# A nanobody against a RelE/ParE family toxin

How do you grip a surface where oily and charged side chains sit next to each other? Nonpolar groups favor burial, while charges resist it unless offered a partner. That was the problem posed by our target, a bacterial RelE/ParE family toxin from a type II toxin-antitoxin system.

The target's sequence: MKPVHFVGSSREDLRELPESVQETSGFQLFKVQQGKEPDDWKPMPTVGAGVQEIRVREASGAYRVFYVAKFQEAVYVLHVFEKRSQKTA

The starting nanobody: QVQLVESGGRLVQTGGSLRLSCAASGDISDVFFMGWFRQAPGKEREFVAAISMRSGTTYYADSVAGRFTISRDNAKNTVALQMNSLKPEDTAIYYCAAATWLSKNPFRIYWGQGTQVTVSS

This is the structural model for those sequences.
Amino acid sequence: MKPVHFVGSSREDLRELPESVQETSGFQLFKVQQGKEPDDWKPMPTVGAGVQEIRVREASGAYRVFYVAKFQEAVYVLHVFEKRSQKTA
Amino acid sequence: QVQLVESGGRLVQTGGSLRLSCAASGDISDVFFMGWFRQAPGKEREFVAAISMRSGTTYYADSVAGRFTISRDNAKNTVALQMNSLKPEDTAIYYCAAATWLSKNPFRIYWGQGTQVTVSS
Repeated sequence: MKPVHFVGSSREDLRELPESVQETSGFQLFKVQQGKEPDDWKPMPTVGAGVQEIRVREASGAYRVFYVAKFQEAVYVLHVFEKRSQKTA
Repeated sequence: QVQLVESGGRLVQTGGSLRLSCAASGDISDVFFMGWFRQAPGKEREFVAAISMRSGTTYYADSVAGRFTISRDNAKNTVALQMNSLKPEDTAIYYCAAATWLSKNPFRIYWGQGTQVTVSS
């Protein structure tokens, strides 16, 4: 089973999110380590070849984990963030 | 290190029920999830169920959802898998697993020895 490697600030970004988001994201990455798809994901070809996004939605917000799993040595987590509305009411 | 000991696997009839148990010992402070995987002859090991040791949130494979229930006892560091409405397709070696956080390799998994579940028609 491939390890998970966090690139750039992605590990610290994940650790700053609510613990429930960390747990959900961790479980989805665990599925990816098994060669399975996350429960809610989509490809992100505009970000890069083989880049995919895990989508986590909770009462606290909507969150995204960008990753690449095509490499045999590891799953790489590239970016972690909360998706926020930019519109002013 | 984490040691896992499974129990409860046996032969049961289709439609029957069975409860598996797994006890964790050793350096368990970093265990984040505990759960169950299974492996049928000639197939890859597949996820069955998991539970967060912090929150109690549960996760199930689609093939077992509604039939299996995972539970935990944090005081004893054990998890149990209640398996109802068993089918011949559930025949497999069931492995307990524990997943930890580590700074260099955050999703390390420890495995038990496995317990055989056989569902006859």

Every structure and binding change you will hear about was computed, not observed in an experiment. Numbering runs sequentially along each chain, without an antibody numbering scheme.

At the outset, the nanobody's CDR2 faced the target's helical E19 and E23, several aromatic side chains met the target's F27 and F30, and CDR3 reached toward the target's N-terminus. Each variant was built on, and compared with, the best design so far, which I'll call the template.

## F33L/S55Y

We began with F33L/S55Y. In CDR1, F33 had rested against the target's E23 and F27, and in CDR2, S55 had hydrogen-bonded to that same glutamate. With both mutations present, predicted binding was diminished, so the starting design stayed. The complex could not be modelled reliably. Losing either an aromatic ring or a small hydrogen-bond donor may have been responsible.

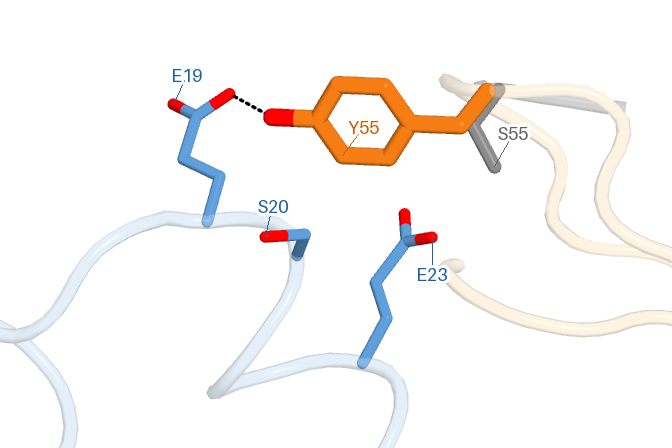
S55Y near the target's E19, S20 and E23, with the old side chain gray, the new one orange and target residues blue, as in all the close-ups. Throughout, dashed lines are the polar contacts of just the one model drawn; the text goes by what most predictions agree on, which may be fewer bonds.

## S55R/A99Q/I109V

S55R/A99Q/I109V replaced that serine again, along with CDR3's A99, which had no lasting contact, and I109, which touched the target's M1 and F30. This combination was predicted to outbind the template and took its place.

R55 formed a salt bridge with the target's E23 and reached its S20. Q99 lay against the target's F30 and hydrogen-bonded to its Q33, while V109 kept the isoleucine's partners. Longer polar side chains finding complementary groups plausibly helped, though no single mutation could claim the gain.

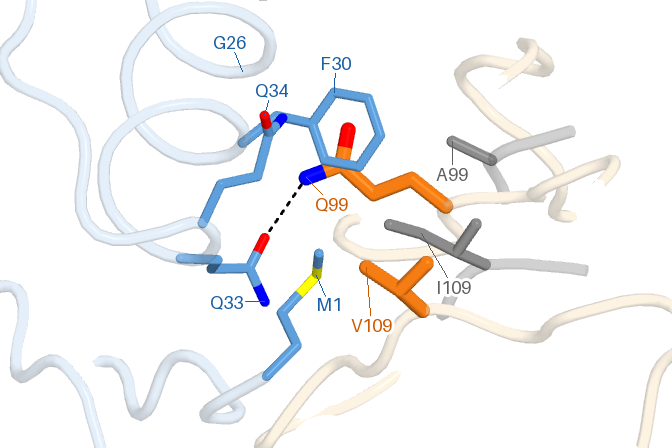
I109V and A99Q beside the target's M1, G26, F30, Q33 and Q34.

## F32R/R54Y

Next came F32R/R54Y. CDR1's F32 had leaned on the target's Q22 and E23, and CDR2's R54 had formed a salt bridge with the target's E19. The computed verdict was an impaired binder, and the template stood.

R32 found no steady partner, despite the acids nearby, and Y54 touched the target's E19 without a charge to offer it. Giving up both a ring contact and an ion pair probably explained the loss.

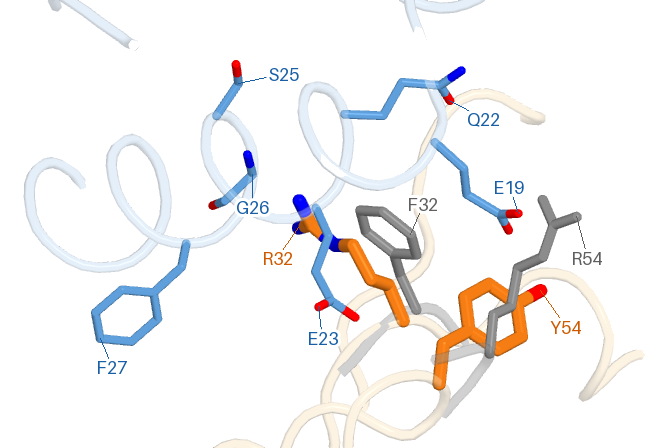
F32R and R54Y with the target's E19, Q22, E23, S25, G26 and F27.

## S52F/N105T

S52F/N105T changed a CDR2 serine that hydrogen-bonded to the target's E23 and a CDR3 asparagine that touched the target's F6 and bonded to its backbone. Honestly, the prediction looked like an improvement, and this became the template.

F52 spread across the target's E23 and F27, while the binder's F33 traded those partners for the target's F30. T105 held no steady contact. Better aromatic coverage of the helix may have outweighed the lost hydrogen bonds, but the mutations were not tested separately.

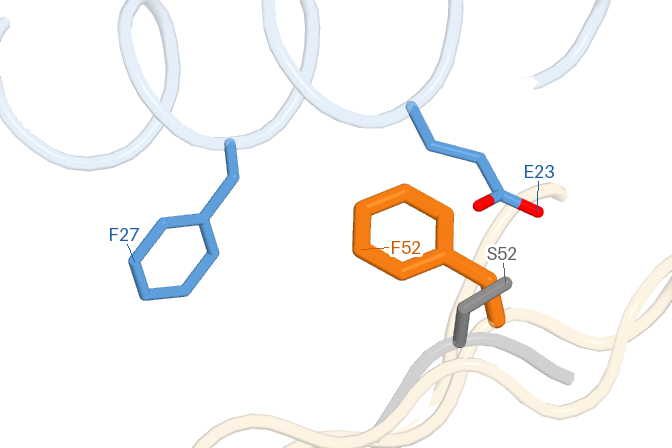
S52F beside the target's E23 and F27.

## D30E

D30E lengthened a CDR1 acid that had no persistent target contact. The mutation likely made the binder neither tighter nor looser, so the template was unchanged.

E30 found no partner either. Elsewhere, the binder's F37, F47 and L102 gained contacts while Q99 and V109 lost theirs, perhaps an even trade.

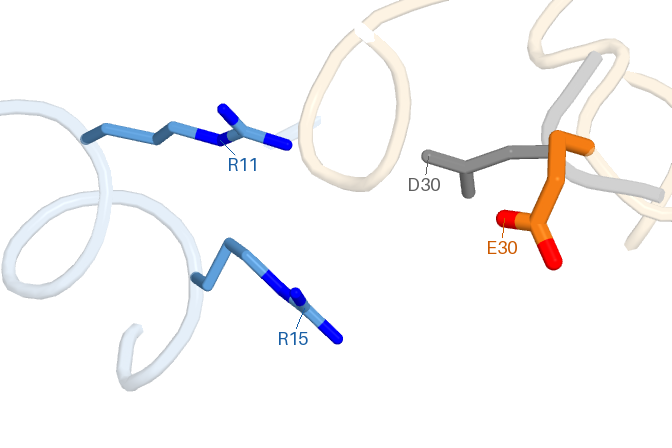
D30E with the target's R11 and R15.

## D30R/F52Y

D30R/F52Y reversed that unpaired charge and added a hydroxyl to the CDR2 ring lying on the target's E23 and F27. This variant was dropped, with predicted binding far worse.

R30 remained unengaged, and Y52 kept the target's E23 but lost its F27. The hydroxyl may have disturbed the fit between rings, or the new positive charge may have been unwelcome near the target's arginines.

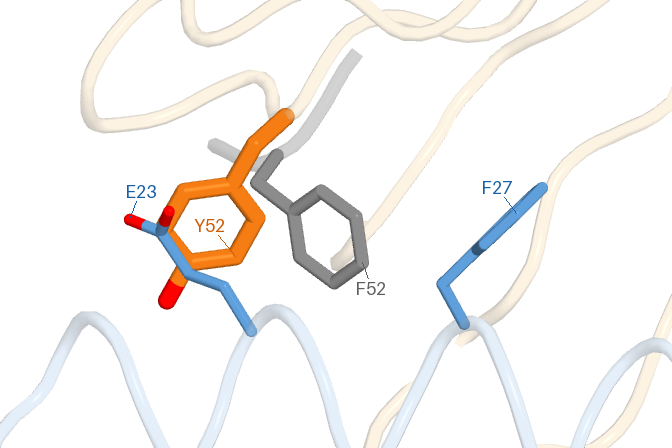
F52Y next to the target's E23 and F27.

## F32Y/T105K

In F32Y/T105K, the old CDR1 ring had covered the target's Q22, E23 and G26, and the CDR3 threonine had lacked a regular partner. With these mutations, computed binding appeared diminished, and neither was kept.

Y32 hydrogen-bonded to the backbone of the target's Q22 and E23, and K105 made a backbone hydrogen bond with its R11. Why weren't new bonds enough? Possibly they only replaced bonds to water, while the phenylalanine's close fit was lost.

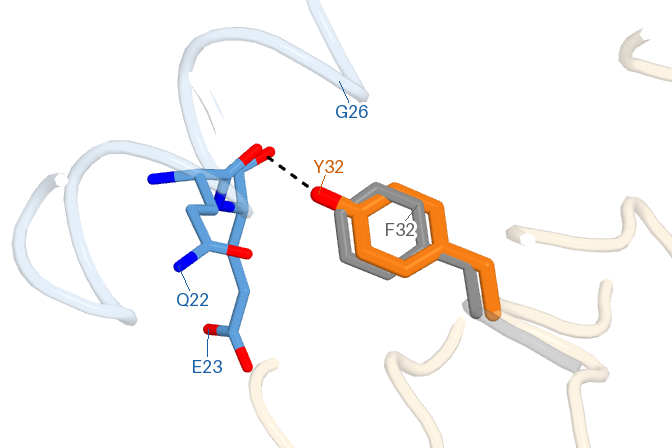
F32Y alongside the target's Q22, E23 and G26.

## Y59D/W101S/F107L

Y59D/W101S/F107L replaced three aromatic residues. CDR2's Y59 had touched the target's F27, and CDR3's W101 its F6, L14 and R15. F107, also in CDR3, had met the target's V4 and F6 and paired with the V4 backbone.

The combination was predicted to underperform the template badly and was discarded. No dependable binding geometry emerged. Removing so much nonpolar surface at once was a plausible cause, but the individual costs were unresolved.

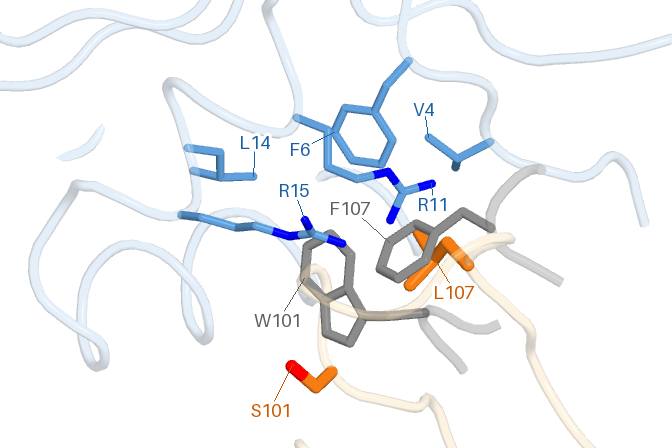
F107L and W101S with the target's V4, F6, R11, L14 and R15.

## D30Y

D30Y put a ring in place of CDR1's still unpartnered aspartate. The predicted verdict was a weaker binder, so the aspartate stayed.

Y30 made no lasting contact. Other contacts shifted both ways, with the binder's T57 and Q99 losing hydrogen bonds to the target's E23 and Q33, respectively. The effect may have been indirect, since nothing at the mutated position explained it.

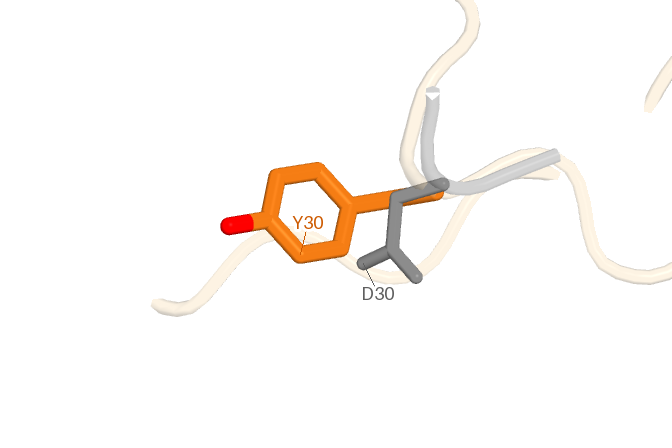
D30Y, with the old binder laid onto the new pose and no target residue close enough to draw.

## R54P/L102H/K104L

R54P/L102H/K104L altered residues then at the fringe of the interface: CDR2's R54 grazed the target's E19, and CDR3's L102 and K104 brushed its R11. Frankly, the prediction looked like a big step backward, and the template remained.

The complex could not be placed with any certainty. Such faint contacts hardly explained that, although proline restricts the backbone and might have distorted CDR2.

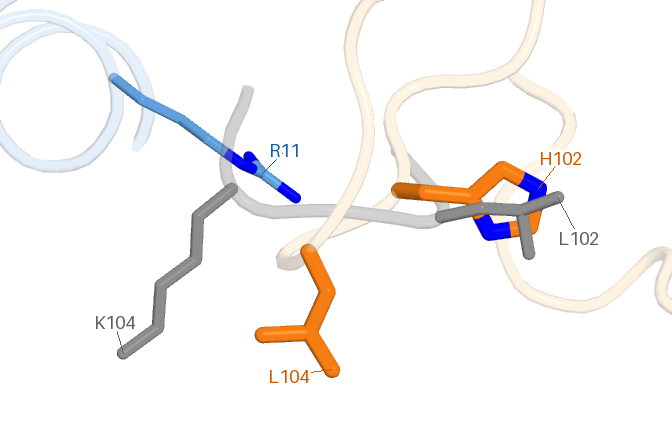
L102H and K104L near the target's R11.

## P106T

P106T replaced a CDR3 proline that sat against the target's P3. It likely made a tighter binder, and it was carried forward.

T106 only skimmed the target's P3, V4 and H5. However, the binder's K104 gained a backbone hydrogen bond with the target's R11, and R108 took up the contact with the target's P3. Removing the proline may have let the loop settle better along the target's strand.

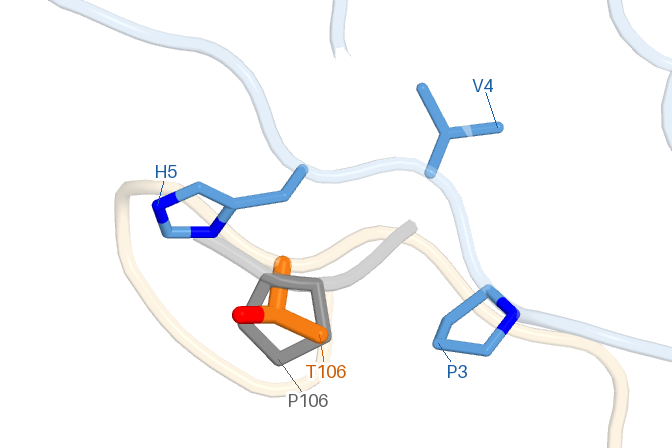
P106T beside the target's P3, V4 and H5.

## T100V/K104D

T100V/K104D stayed within CDR3, where T100 had no steady contact and K104 had that backbone bond with the target's R11. This one was a keeper, predicted to bind better, and became the template.

V100 remained out of steady contact, and D104 preserved the bond. The binder's T106 gained a hydrogen bond to the target's H5, and framework W111 reached the target's F30. An acid probably suited the arginine's neighborhood better than a lysine, though valine might also have helped shape the loop.

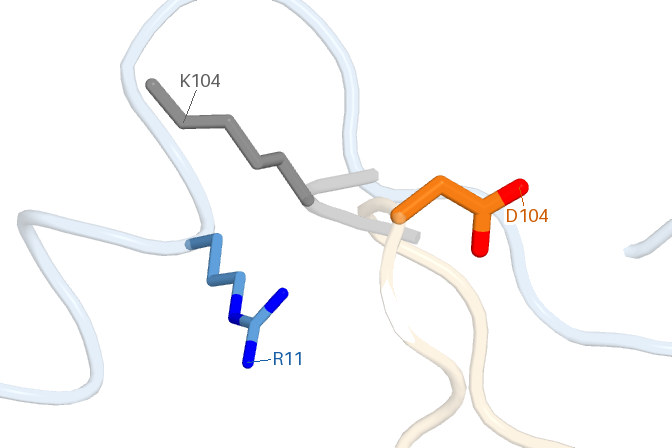
K104D next to the target's R11.

## R54G

R54G removed the CDR2 side chain that, in this template, lay against the target's E19 and formed a salt bridge with it. With glycine there, predicted binding fell, so arginine was retained.

G54 scarcely reached the glutamate. This single mutation suggested that the ion pair was useful, consistent with the earlier tyrosine and proline variants, although glycine could also have loosened the loop.

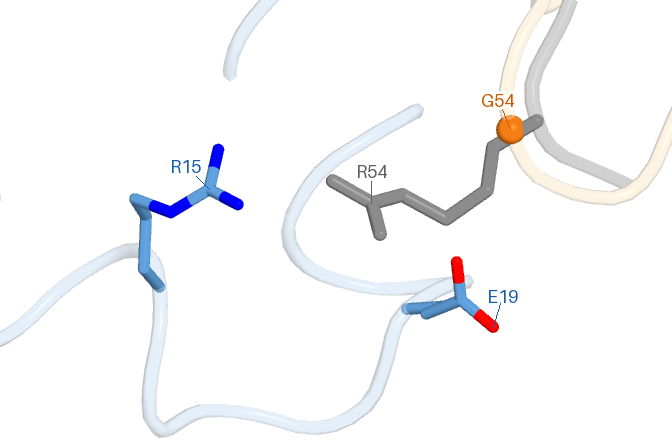
R54G with the target's R15 and E19.

## F33H

F33H changed the CDR1 ring resting on the target's F27 and F30. The variant was expected to fall far short of the template and was set aside.

H33 still touched both rings, plus the target's G26, but the binder's D104 and T106 lost their hydrogen bonds to the target. A smaller, more polar ring was presumably a poor match for this oily patch, even while staying in contact.

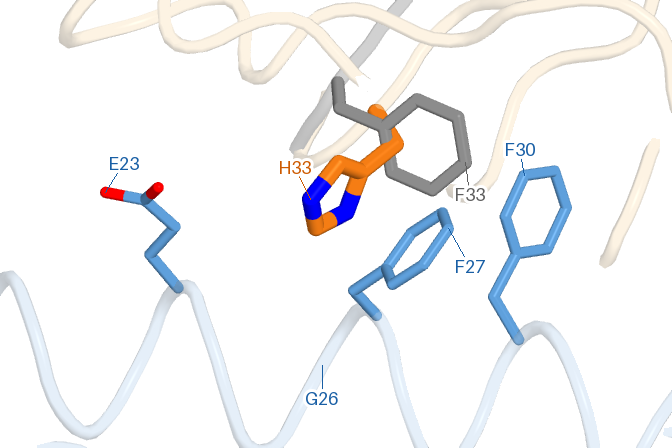
F33H among the target's E23, G26, F27 and F30.

## F107G

F107G stripped away a CDR3 side chain touching the target's V4, F6 and G26, at a position that also paired with the V4 backbone. The computed verdict was a severely impaired binder, and the template held.

G107 kept the backbone bond but none of the side-chain contacts. Backbone pairing alone was apparently insufficient without something nonpolar filling the space beside it.

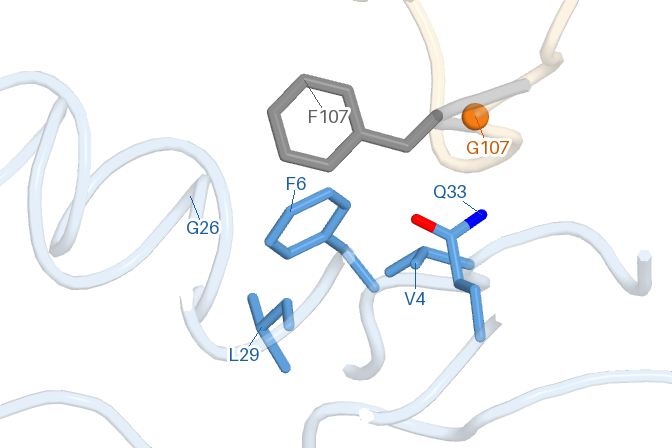
F107G with the target's V4, F6, G26, L29 and Q33.

## F52K/T105E/V109I

In F52K/T105E/V109I, CDR2's F52 had covered the target's E23 and F27. CDR3's T105 had by then paired with the target's F6 backbone and touched its R11, and V109 had met its M1 and F30. Honestly, the prediction looked like a major setback, so none was adopted.

No trustworthy model of the complex resulted. Putting a charge against the target's F27 was one suspect, but the other mutations could not be cleared.

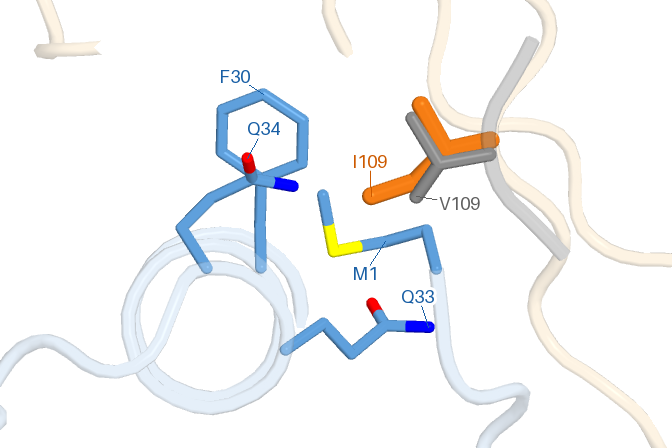
V109I near the target's M1, F30, Q33 and Q34.

## F107L

F107L, now on its own, replaced the CDR3 ring that touched the target's V4, F6 and G26. It likely made the binder tighter, and it became the template.

L107 kept the backbone pairing with the target's V4 and the contact with its F6, and added a backbone hydrogen bond with its Q33. Leucine may have supplied the bulk glycine lacked while fitting more easily than phenylalanine. That cast suspicion on Y59D or W101S in the earlier triple mutant, although its template had differed.

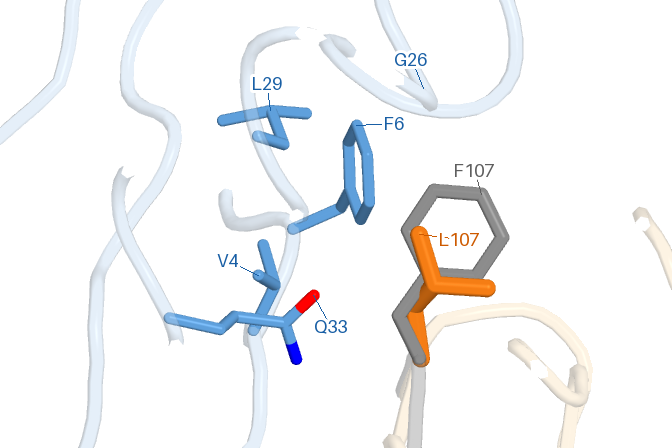
F107L with the target's V4, F6, G26, L29 and Q33.

## What this target wanted

That variant was the best overall, with a confidently modelled interface and predicted binding far better than the start. It carried S52F/S55R/A99Q/T100V/K104D/N105T/P106T/L107's parent change F107L, together with I109V.

The final nanobody: QVQLVESGGRLVQTGGSLRLSCAASGDISDVFFMGWFRQAPGKEREFVAAIFMRRGTTYYADSVAGRFTISRDNAKNTVALQMNSLKPEDTAIYYCAAQVWLSDTTLRVYWGQGTQVTVSS

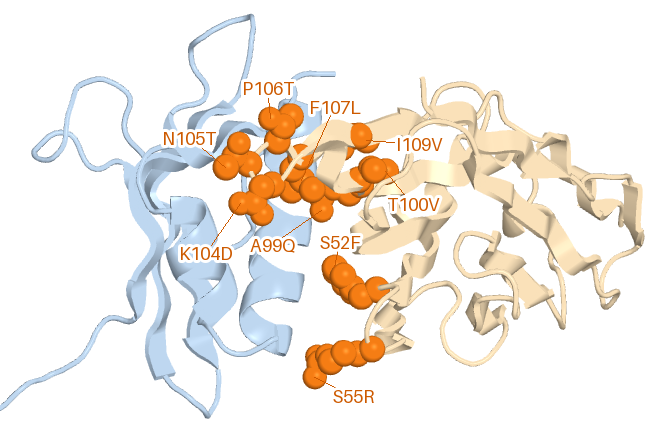
The final complex, with the target pale blue, the binder pale orange and side chains that differ from the start as orange spheres.

So what did the predictions favor? Along the target's helix, they favored phenylalanines at binder positions 32, 33 and 52, with the best single-mutation evidence at 33. Framework F37, F47 and W111, together with V109, completed the nonpolar cover over the target's F27 and F30.

Around that patch, they favored matched polar groups. The binder's R54 and R55 paired with the target's E19 and E23, and Q99 bonded to the target's Q33. The binder's D104 formed a salt bridge with the target's R15, despite lying near its E12. Of these, only R54 was tested alone.

At the target's strand, they favored backbone pairing through binder positions 105 and 107, threonine over proline at 106, and leucine at 107, with W101 against the target's F6 and R11.

The predictions argued against a polar ring at binder position 33, glycine at 54 or 107, and tyrosine at 30. More tentatively, they discouraged adding hydroxyls or charges at 32 and 52, or stripping Y59 and W101 of their rings.